The target is the acetolactate synthase 2 small subunit from Alteromonadaceae, or possibly one domain of it.

Target sequence: MNYQIDLLLADQPAVLERVLQTTRYRGFRINQLNMQPTASQLKVSMQVYGKQPINILTTQLHKLYDLASLECQAQQNSTLGRRSLAAQTLPKTA

Starting nanobody, numbered sequentially like the target: QVQLVESGGGLVQPGGSLRLSCAASGFLIQYYETYWVRQAPGKGPEWLSHMSKYRGTTKYTDSVKGRFTISRDNAKNTLYLQMNSLKPDDTAVYYCVAESVINGGLKYWGQGTQVTVSS

Structure prediction before any mutation:
């Protein structure tokens, strides 16, 4: 099962290494990883796959001291059945 | 594939109760900021309640505090709004909203469910 995990971390020494160590230790394979510094934070976007429930990984990532935010999407193979959420915008008032 | 689908709306008498459901698909709802918003005819949107990601800390606007309860079932990937002591002024279309803090505050909206409170 493939997942997209987005992290917002404090930009501190070894923070990326802790993310990678946690991911490896929980038995997930990283297929893609992007890291982008922002003003005072580090944005890490990674695509992972594993056979275990994703909460095994996301629960441990959530416990990282430097984590400001974590978001997770389940990525179906080729995004079959996907509908753009933009088509479900709030109707205008009145 | 990110989608939110509200259900559970309907017609109810003043003083009655309803429970709204918001089924999420394509993302794990517990990792997003979530809200209930309503819009009455001829009025702007009113942000009623917020549940924080992870811990599920809740906040309410004064007009619904004590009457409405937001909750989340992570196993069902579903957000709820329990509405008690309903008043005619609660008549509106109710939307659930999920917010991606990491991706620029992008908000995902459901289609809405109508709640009508009248005698």

All structures here were generated by a model, and the effects on binding were predicted from them, not measured.

## Step 1: Y31V, Y54W and I102N

The nanobody received Y31V in CDR1, Y54W in CDR2 and I102N in CDR3, and became a poorer predicted binder. Y31 had hydrogen-bonded to target T58 and rested against L70, while Y54 had met target H62 and L70. I102 had lain across target D6, L7, L8, K43 and S69 to E71.

The model could not place the variant reliably, so its new contacts were unknown. Shrinking Y31 or making I102 polar could have cost nonpolar contact, and tryptophan might have crowded position 54, but these effects could not be separated. The starting design remained the incumbent, the best design so far.

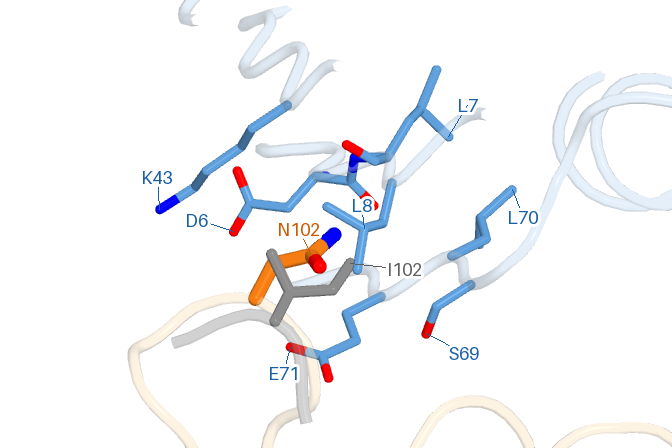
I102N overlaid on the earlier pose near target D6 to L8, K43 and S69 to E71, with the old side chain gray, the new one orange and target residues blue. In every panel, a dashed line is a polar contact in that particular model; some don't hold up in repeat predictions, and the text doesn't count them.

## Step 2: Y32G

With Y32G in CDR1, the nanobody was less likely to bind, by the model. The tyrosine had leaned against target E71 and C72 and hydrogen-bonded to the C72 backbone. Glycine offers neither ring nor hydroxyl and makes a loop more flexible, any of which might explain why no dependable complex emerged. Y32 stayed.

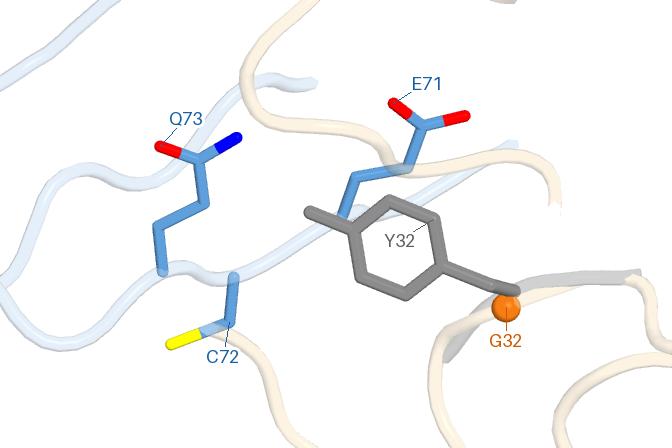
Y32G overlaid on the earlier pose, beside target E71, C72 and Q73.

## Step 3: K53H

The CDR2 mutation K53H gave a poorer predicted binder. K53 had formed a salt bridge with target E71 and a hydrogen bond with S69. Histidine is shorter and mostly uncharged at neutral pH, so it probably could not replace that pairing. The variant's placement was uncertain, and the lysine was kept.

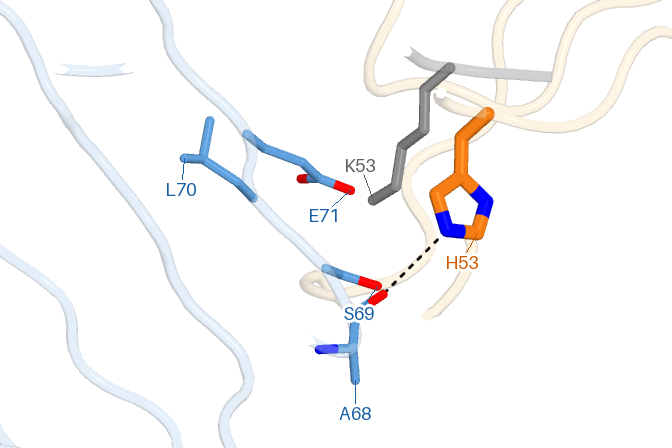
K53H beside target S69, L70 and E71.

## Step 4: Y32V

Y32V left the nanobody less likely to bind, by the model, and was dropped. Valine has some nonpolar bulk, but lacks the tyrosine's reach and cannot hydrogen-bond through its side chain to target C72. No trustworthy arrangement was found. Together with the glycine result, this suggested that the site needed the ring, the hydroxyl or both.

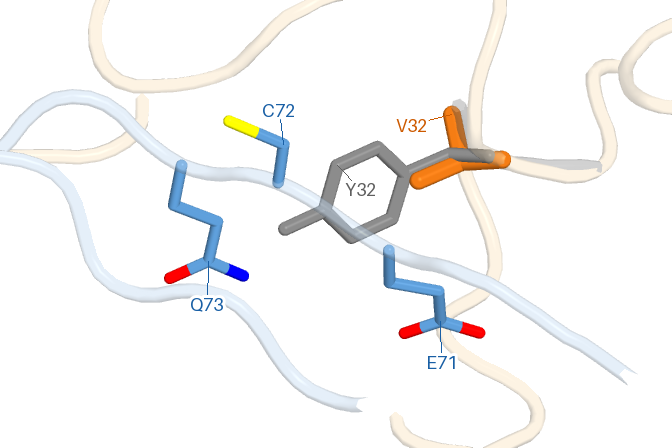
Y32V beside target E71, C72 and Q73.

## Step 5: L28G

L28G, in CDR1, produced a poorer predicted binder. L28 had met target C72 through both side-chain contact and a hydrogen bond between backbones. Glycine could in principle retain that bond, yet the model did not settle on a complex. Perhaps the leucine side chain had helped hold the backbone in place. The incumbent was unchanged.

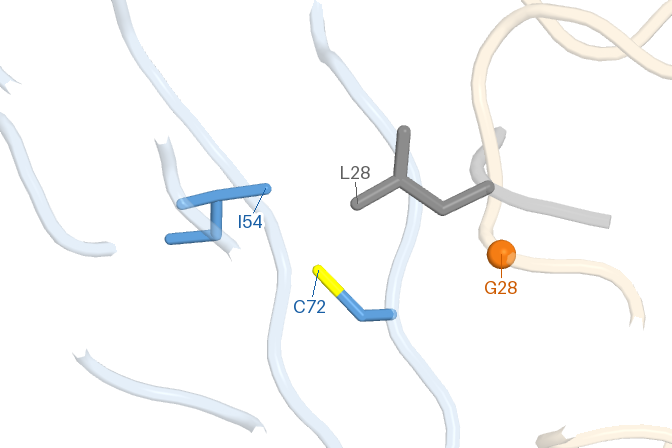
L28G near target I54 and C72.

## Step 6: I102W

Introducing I102W in CDR3 made a much better predicted binder. Like isoleucine, tryptophan contacted target D6, L7, L8 and K43, and its backbone still hydrogen-bonded to E71. It gave up the close fit against target S69 to E71, but reached S45 and added hydrogen bonds from its side chain to the L7 backbone and from its backbone to K43. Tryptophan combines a broad face with an NH donor, which probably suited these strands, where nonpolar surface lay beside an available backbone carbonyl.

The nanobody also shifted. Its L28 reached target Y3 and its Y31 reached E71 and C72, while its Y54 eased away from L70 and its N103 lost hydrogen bonds to D6 and K43. This variant became the incumbent.

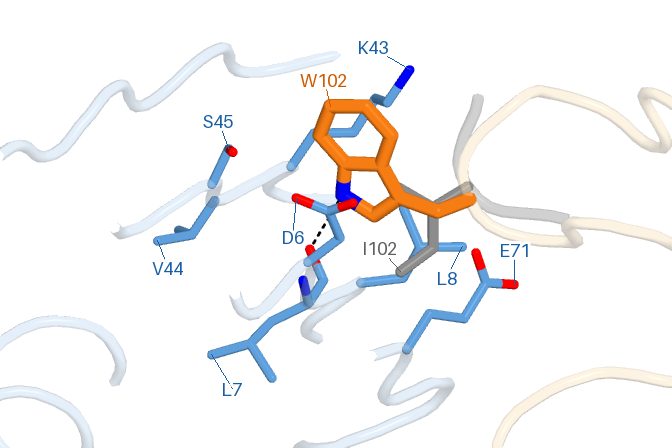
I102W among target D6 to L8, K43 to S45 and E71.

## Step 7: L28R, Y31F and W102F

Combining L28R, Y31F and W102F made the nanobody far less likely to bind, by the model. Arginine brought a charge to a position that had nestled against target Y3 and C72. The phenylalanines kept aromatic character but lacked the groups that had bonded to target T58 and the L7 backbone. With no reliable structure, no single mutation could be blamed, and all were discarded.

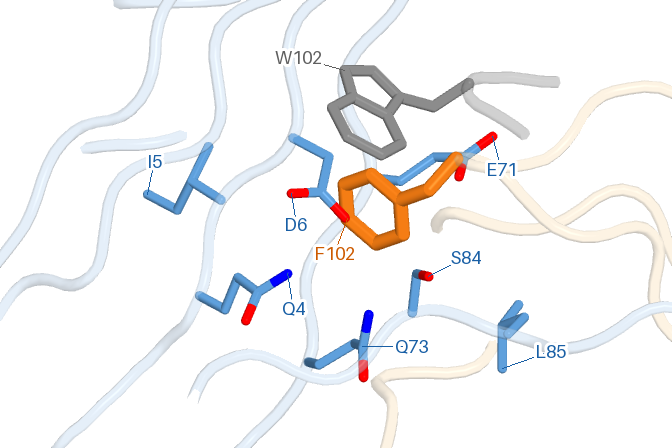
W102F overlaid on the earlier pose, near target I5, D6, E71 and Q73.

## Step 8: Y31R, Y32F and N103M

A much poorer predicted binder came from Y31R, Y32F and N103M. The first replaced the ring lying against target T58 and L70 to C72 with a flexible, charged chain. The second removed the hydroxyl that had bonded to the target C72 backbone. Binder N103 no longer had a consistent partner, so the CDR1 mutations seemed likelier causes, although none was tested alone. The complex was poorly defined, and the incumbent stood.

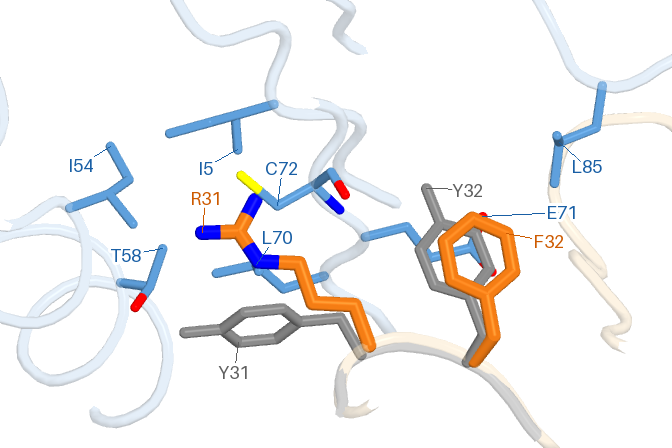
Y31R and Y32F overlaid on the earlier pose, near target T58 and L70 to C72.

## Step 9: Y31W

After Y31W, the nanobody was about as likely to bind as the incumbent, by the model. Tryptophan kept contact with target T58, L70 and E71 and added H62, but lost C72 and the hydrogen bond to T58. As the nanobody shifted, its K53 bonded to the target L70 backbone and its L28 left Y3.

These gains and losses apparently balanced, suggesting that the T58 hydrogen bond was dispensable when another large ring covered the patch. With no advantage to the change, Y31 was retained.

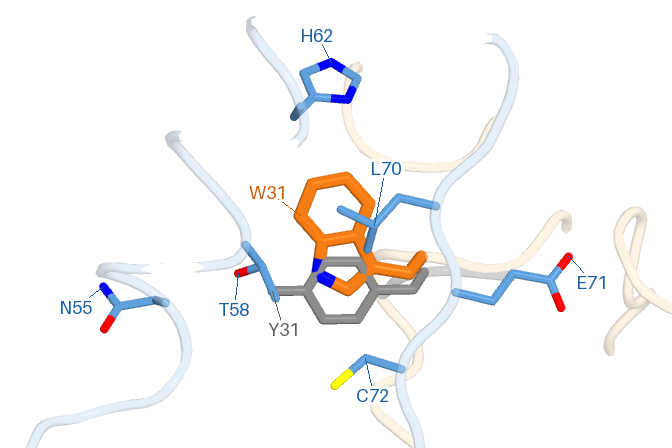
Y31W beside target T58, H62 and L70 to C72.

## Step 10: K53V

K53V yielded a far poorer predicted binder and was rejected. Short, nonpolar valine could supply neither the salt bridge to target E71 nor the hydrogen bond to S69, and the model found no convincing way to seat the variant. As with histidine, the likely problem was the loss of a long, positively charged side chain.

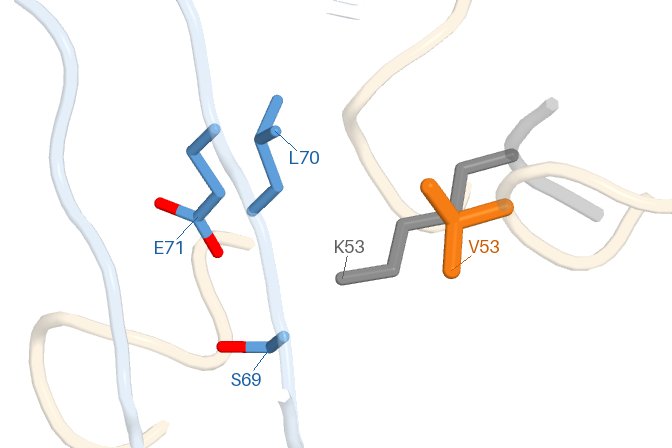
K53V beside target S69, L70 and E71.

## Step 11: S100T, N103I and L106S

With S100T, N103I and L106S together in CDR3, the nanobody was much less likely to bind, by the model. Of these residues, only S100 had held a steady contact, a hydrogen bond to target E71. Threonine retains a hydroxyl, so the contacts offered no clear explanation, and the variant's position was unresolved. The loop's shape may have changed. None of the mutations was kept.

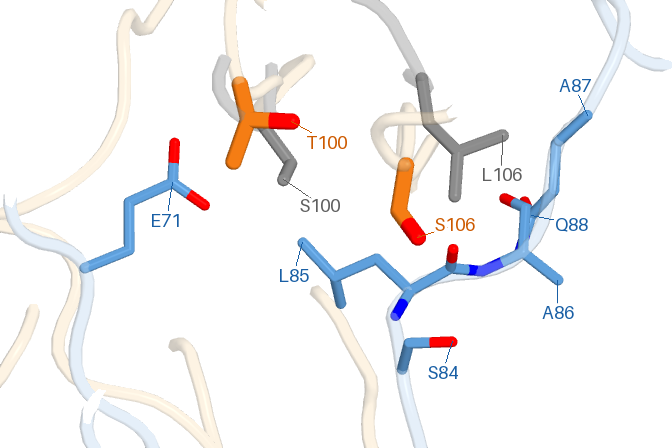
L106S and S100T overlaid on the earlier pose, near target E71 and S84 to Q88.

## Step 12: G26E

G26E, at the start of CDR1, gave a better predicted binder. Glycine had only grazed target Q73 and A74, whereas the glutamate formed a hydrogen bond with A74, backbone to backbone. Since that bond did not use the carboxylate, the benefit may have come from restraining a flexible loop alongside the target strand. E26 joined W102 in the new incumbent.

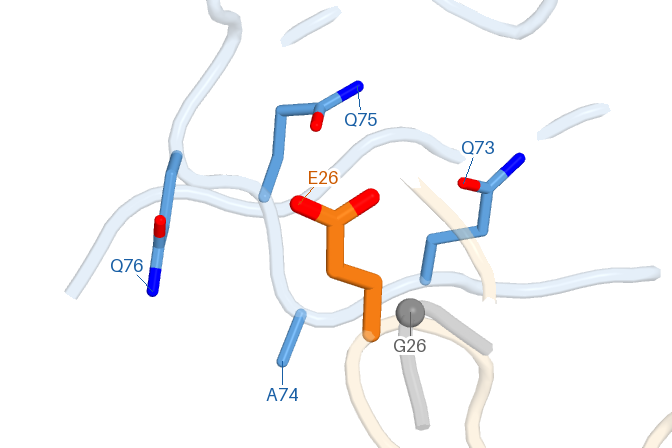
G26E beside target Q73 to Q76.

## Step 13: Y31S

The model judged the nanobody far less likely to bind with Y31S. Serine kept a hydroxyl but lost the ring that had spanned target T58 and L70 to C72, and no stable placement was predicted. Given that tryptophan had been tolerated, a broad aromatic surface seemed to matter more here than a hydroxyl alone. Y31 stayed.

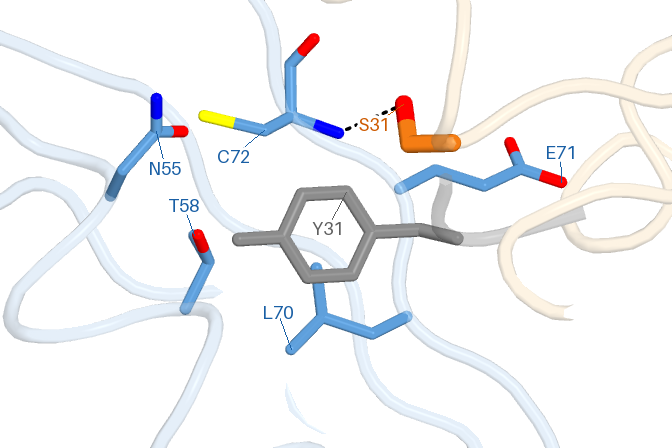
Y31S beside target T58 and L70 to C72.

## Step 14: F27L, Y54P and Y108I

F27L in CDR1, Y54P in CDR2 and Y108I in CDR3 together made a better predicted binder. The direct contacts changed little. L27 skimmed target C72 and Q73 as phenylalanine had, and P54 sat against H62 as tyrosine had. I108 brushed target L85, where Y108 had lacked a steady partner.

The nanobody shifted, bringing its Y31 against target H62. Proline might have stiffened CDR2 or made room for that move, but no mutation could be credited individually. All three passed into the incumbent.

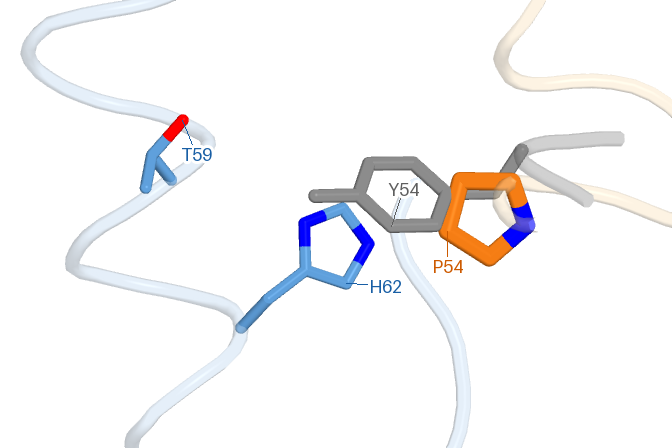
Y54P beside target T59 and H62.

## Step 15: Y31L, S100P and N103S

The combination of Y31L, S100P and N103S was a much poorer predicted binder. Leucine removed the ring now reaching target T58, H62 and L70 to C72. Proline removed the hydroxyl bonded to target E71 and would constrain the CDR3 backbone. Binder N103 had made only glancing contact with target L85. Either of the first two mutations could have been responsible, but the model gave no firm structure to inspect. The set was discarded.

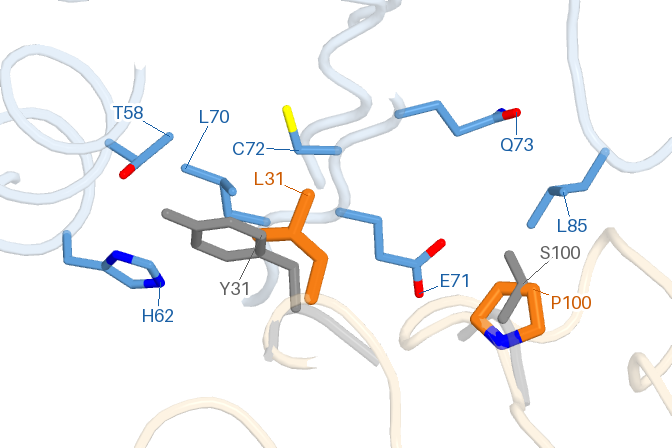
Y31L and S100P overlaid on the earlier pose, near target T58, H62 and L70 to Q73.

## Step 16: L28T

L28T made the nanobody much less likely to bind, by the model. Leucine had by now fitted against target Y3, C72, Q73 and A74. Threonine held on only to C72, including the bond between backbones, and binder Y31 lost contact with target H62. The backbone bond was evidently not enough. As the glycine result had suggested, the position probably needed leucine's nonpolar bulk, and L28 was kept.

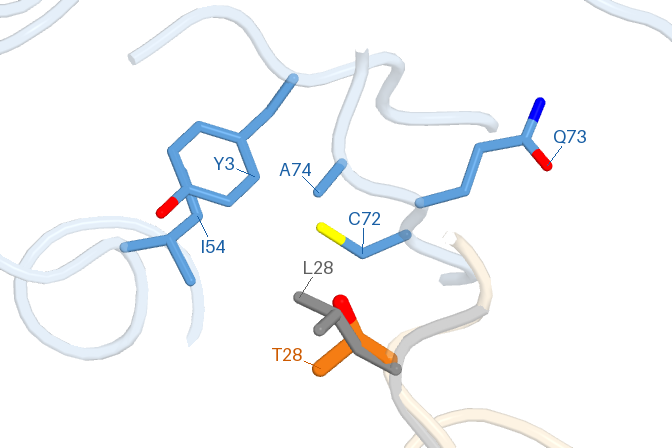
L28T among target Y3, I54 and C72 to A74.

## Step 17: W102I

W102I, a return to the starting residue, gave a poorer predicted binder. Isoleucine regained the fit against target S69 to E71, and binder N103 again bonded to target K43. However, position 102 lost its contact with target S45 and its hydrogen bonds to K43 and the L7 backbone. The comparison supported the value of tryptophan's size and polar contacts in this later background too, so W102 remained.

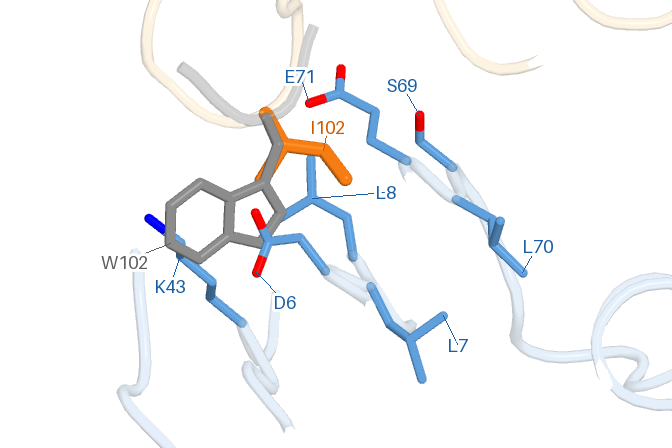
W102I among target D6 to L8, K43 and S69 to E71.

## Step 18: S100Y

With S100Y in CDR3, the nanobody became a far poorer predicted binder. Serine had hydrogen-bonded to target E71, next to the backbone bonds that binder V101 and W102 made to the same residue. Tyrosine carries its hydroxyl much farther out, and its ring may have crowded this arrangement. The model could not locate the variant with any certainty, and S100 stayed.

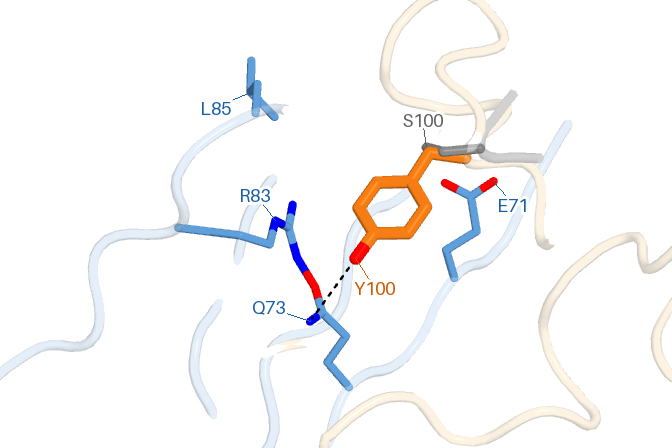
S100Y near target E71, Q73, R83 and L85.

## The final design

The best design was the incumbent from step 14, carrying G26E, F27L, Y54P, I102W and Y108I. It was a much better predicted binder than the start, and the model was confident in its interface.

Final sequence: QVQLVESGGGLVQPGGSLRLSCAASELLIQYYETYWVRQAPGKGPEWLSHMSKPRGTTKYTDSVKGRFTISRDNAKNTLYLQMNSLKPDDTAVYYCVAESVWNGGLKIWGQGTQVTVSS

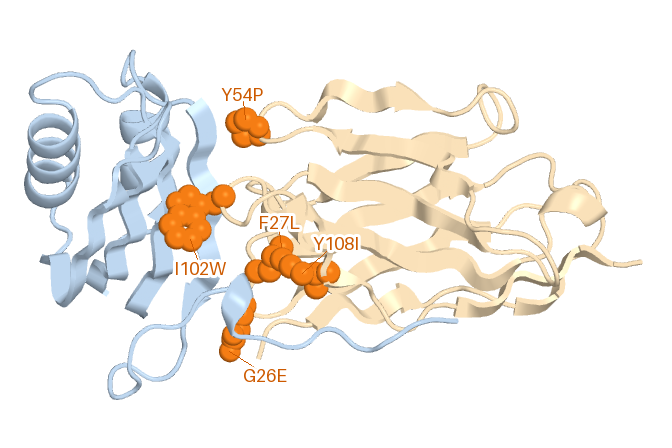
The whole final complex, with the target pale blue, the nanobody pale orange and side chains that differ from the start as orange spheres.

The predictions favored a binder that gripped the target strand from S69 to A74 with all three CDRs. Target E71 was central, pairing with the positive charge of binder K53, the small hydroxyl side chain of S100 and the backbone at positions 101 and 102. Tryptophan at binder position 102 gave the largest predicted gain, covering target D6 to L8, K43 and S45 while bonding to the L7 backbone.

In CDR1, the model preferred leucine at 28 against target Y3 and C72 to A74, a large aromatic at 31 over T58, H62 and L70, and tyrosine at 32 bonding to the C72 backbone. Glutamate was favored over glycine at 26, where it bonded to the target A74 backbone and, in the final complex, formed a salt bridge with R83. Binder P54 met target H62, and binder V2 and L106 met L85, though their separate contributions were unknown.

The predictions argued against small side chains at binder positions 28, 31 and 32, losing the lysine at 53, a bulky residue at 100, and going back from tryptophan to isoleucine at 102.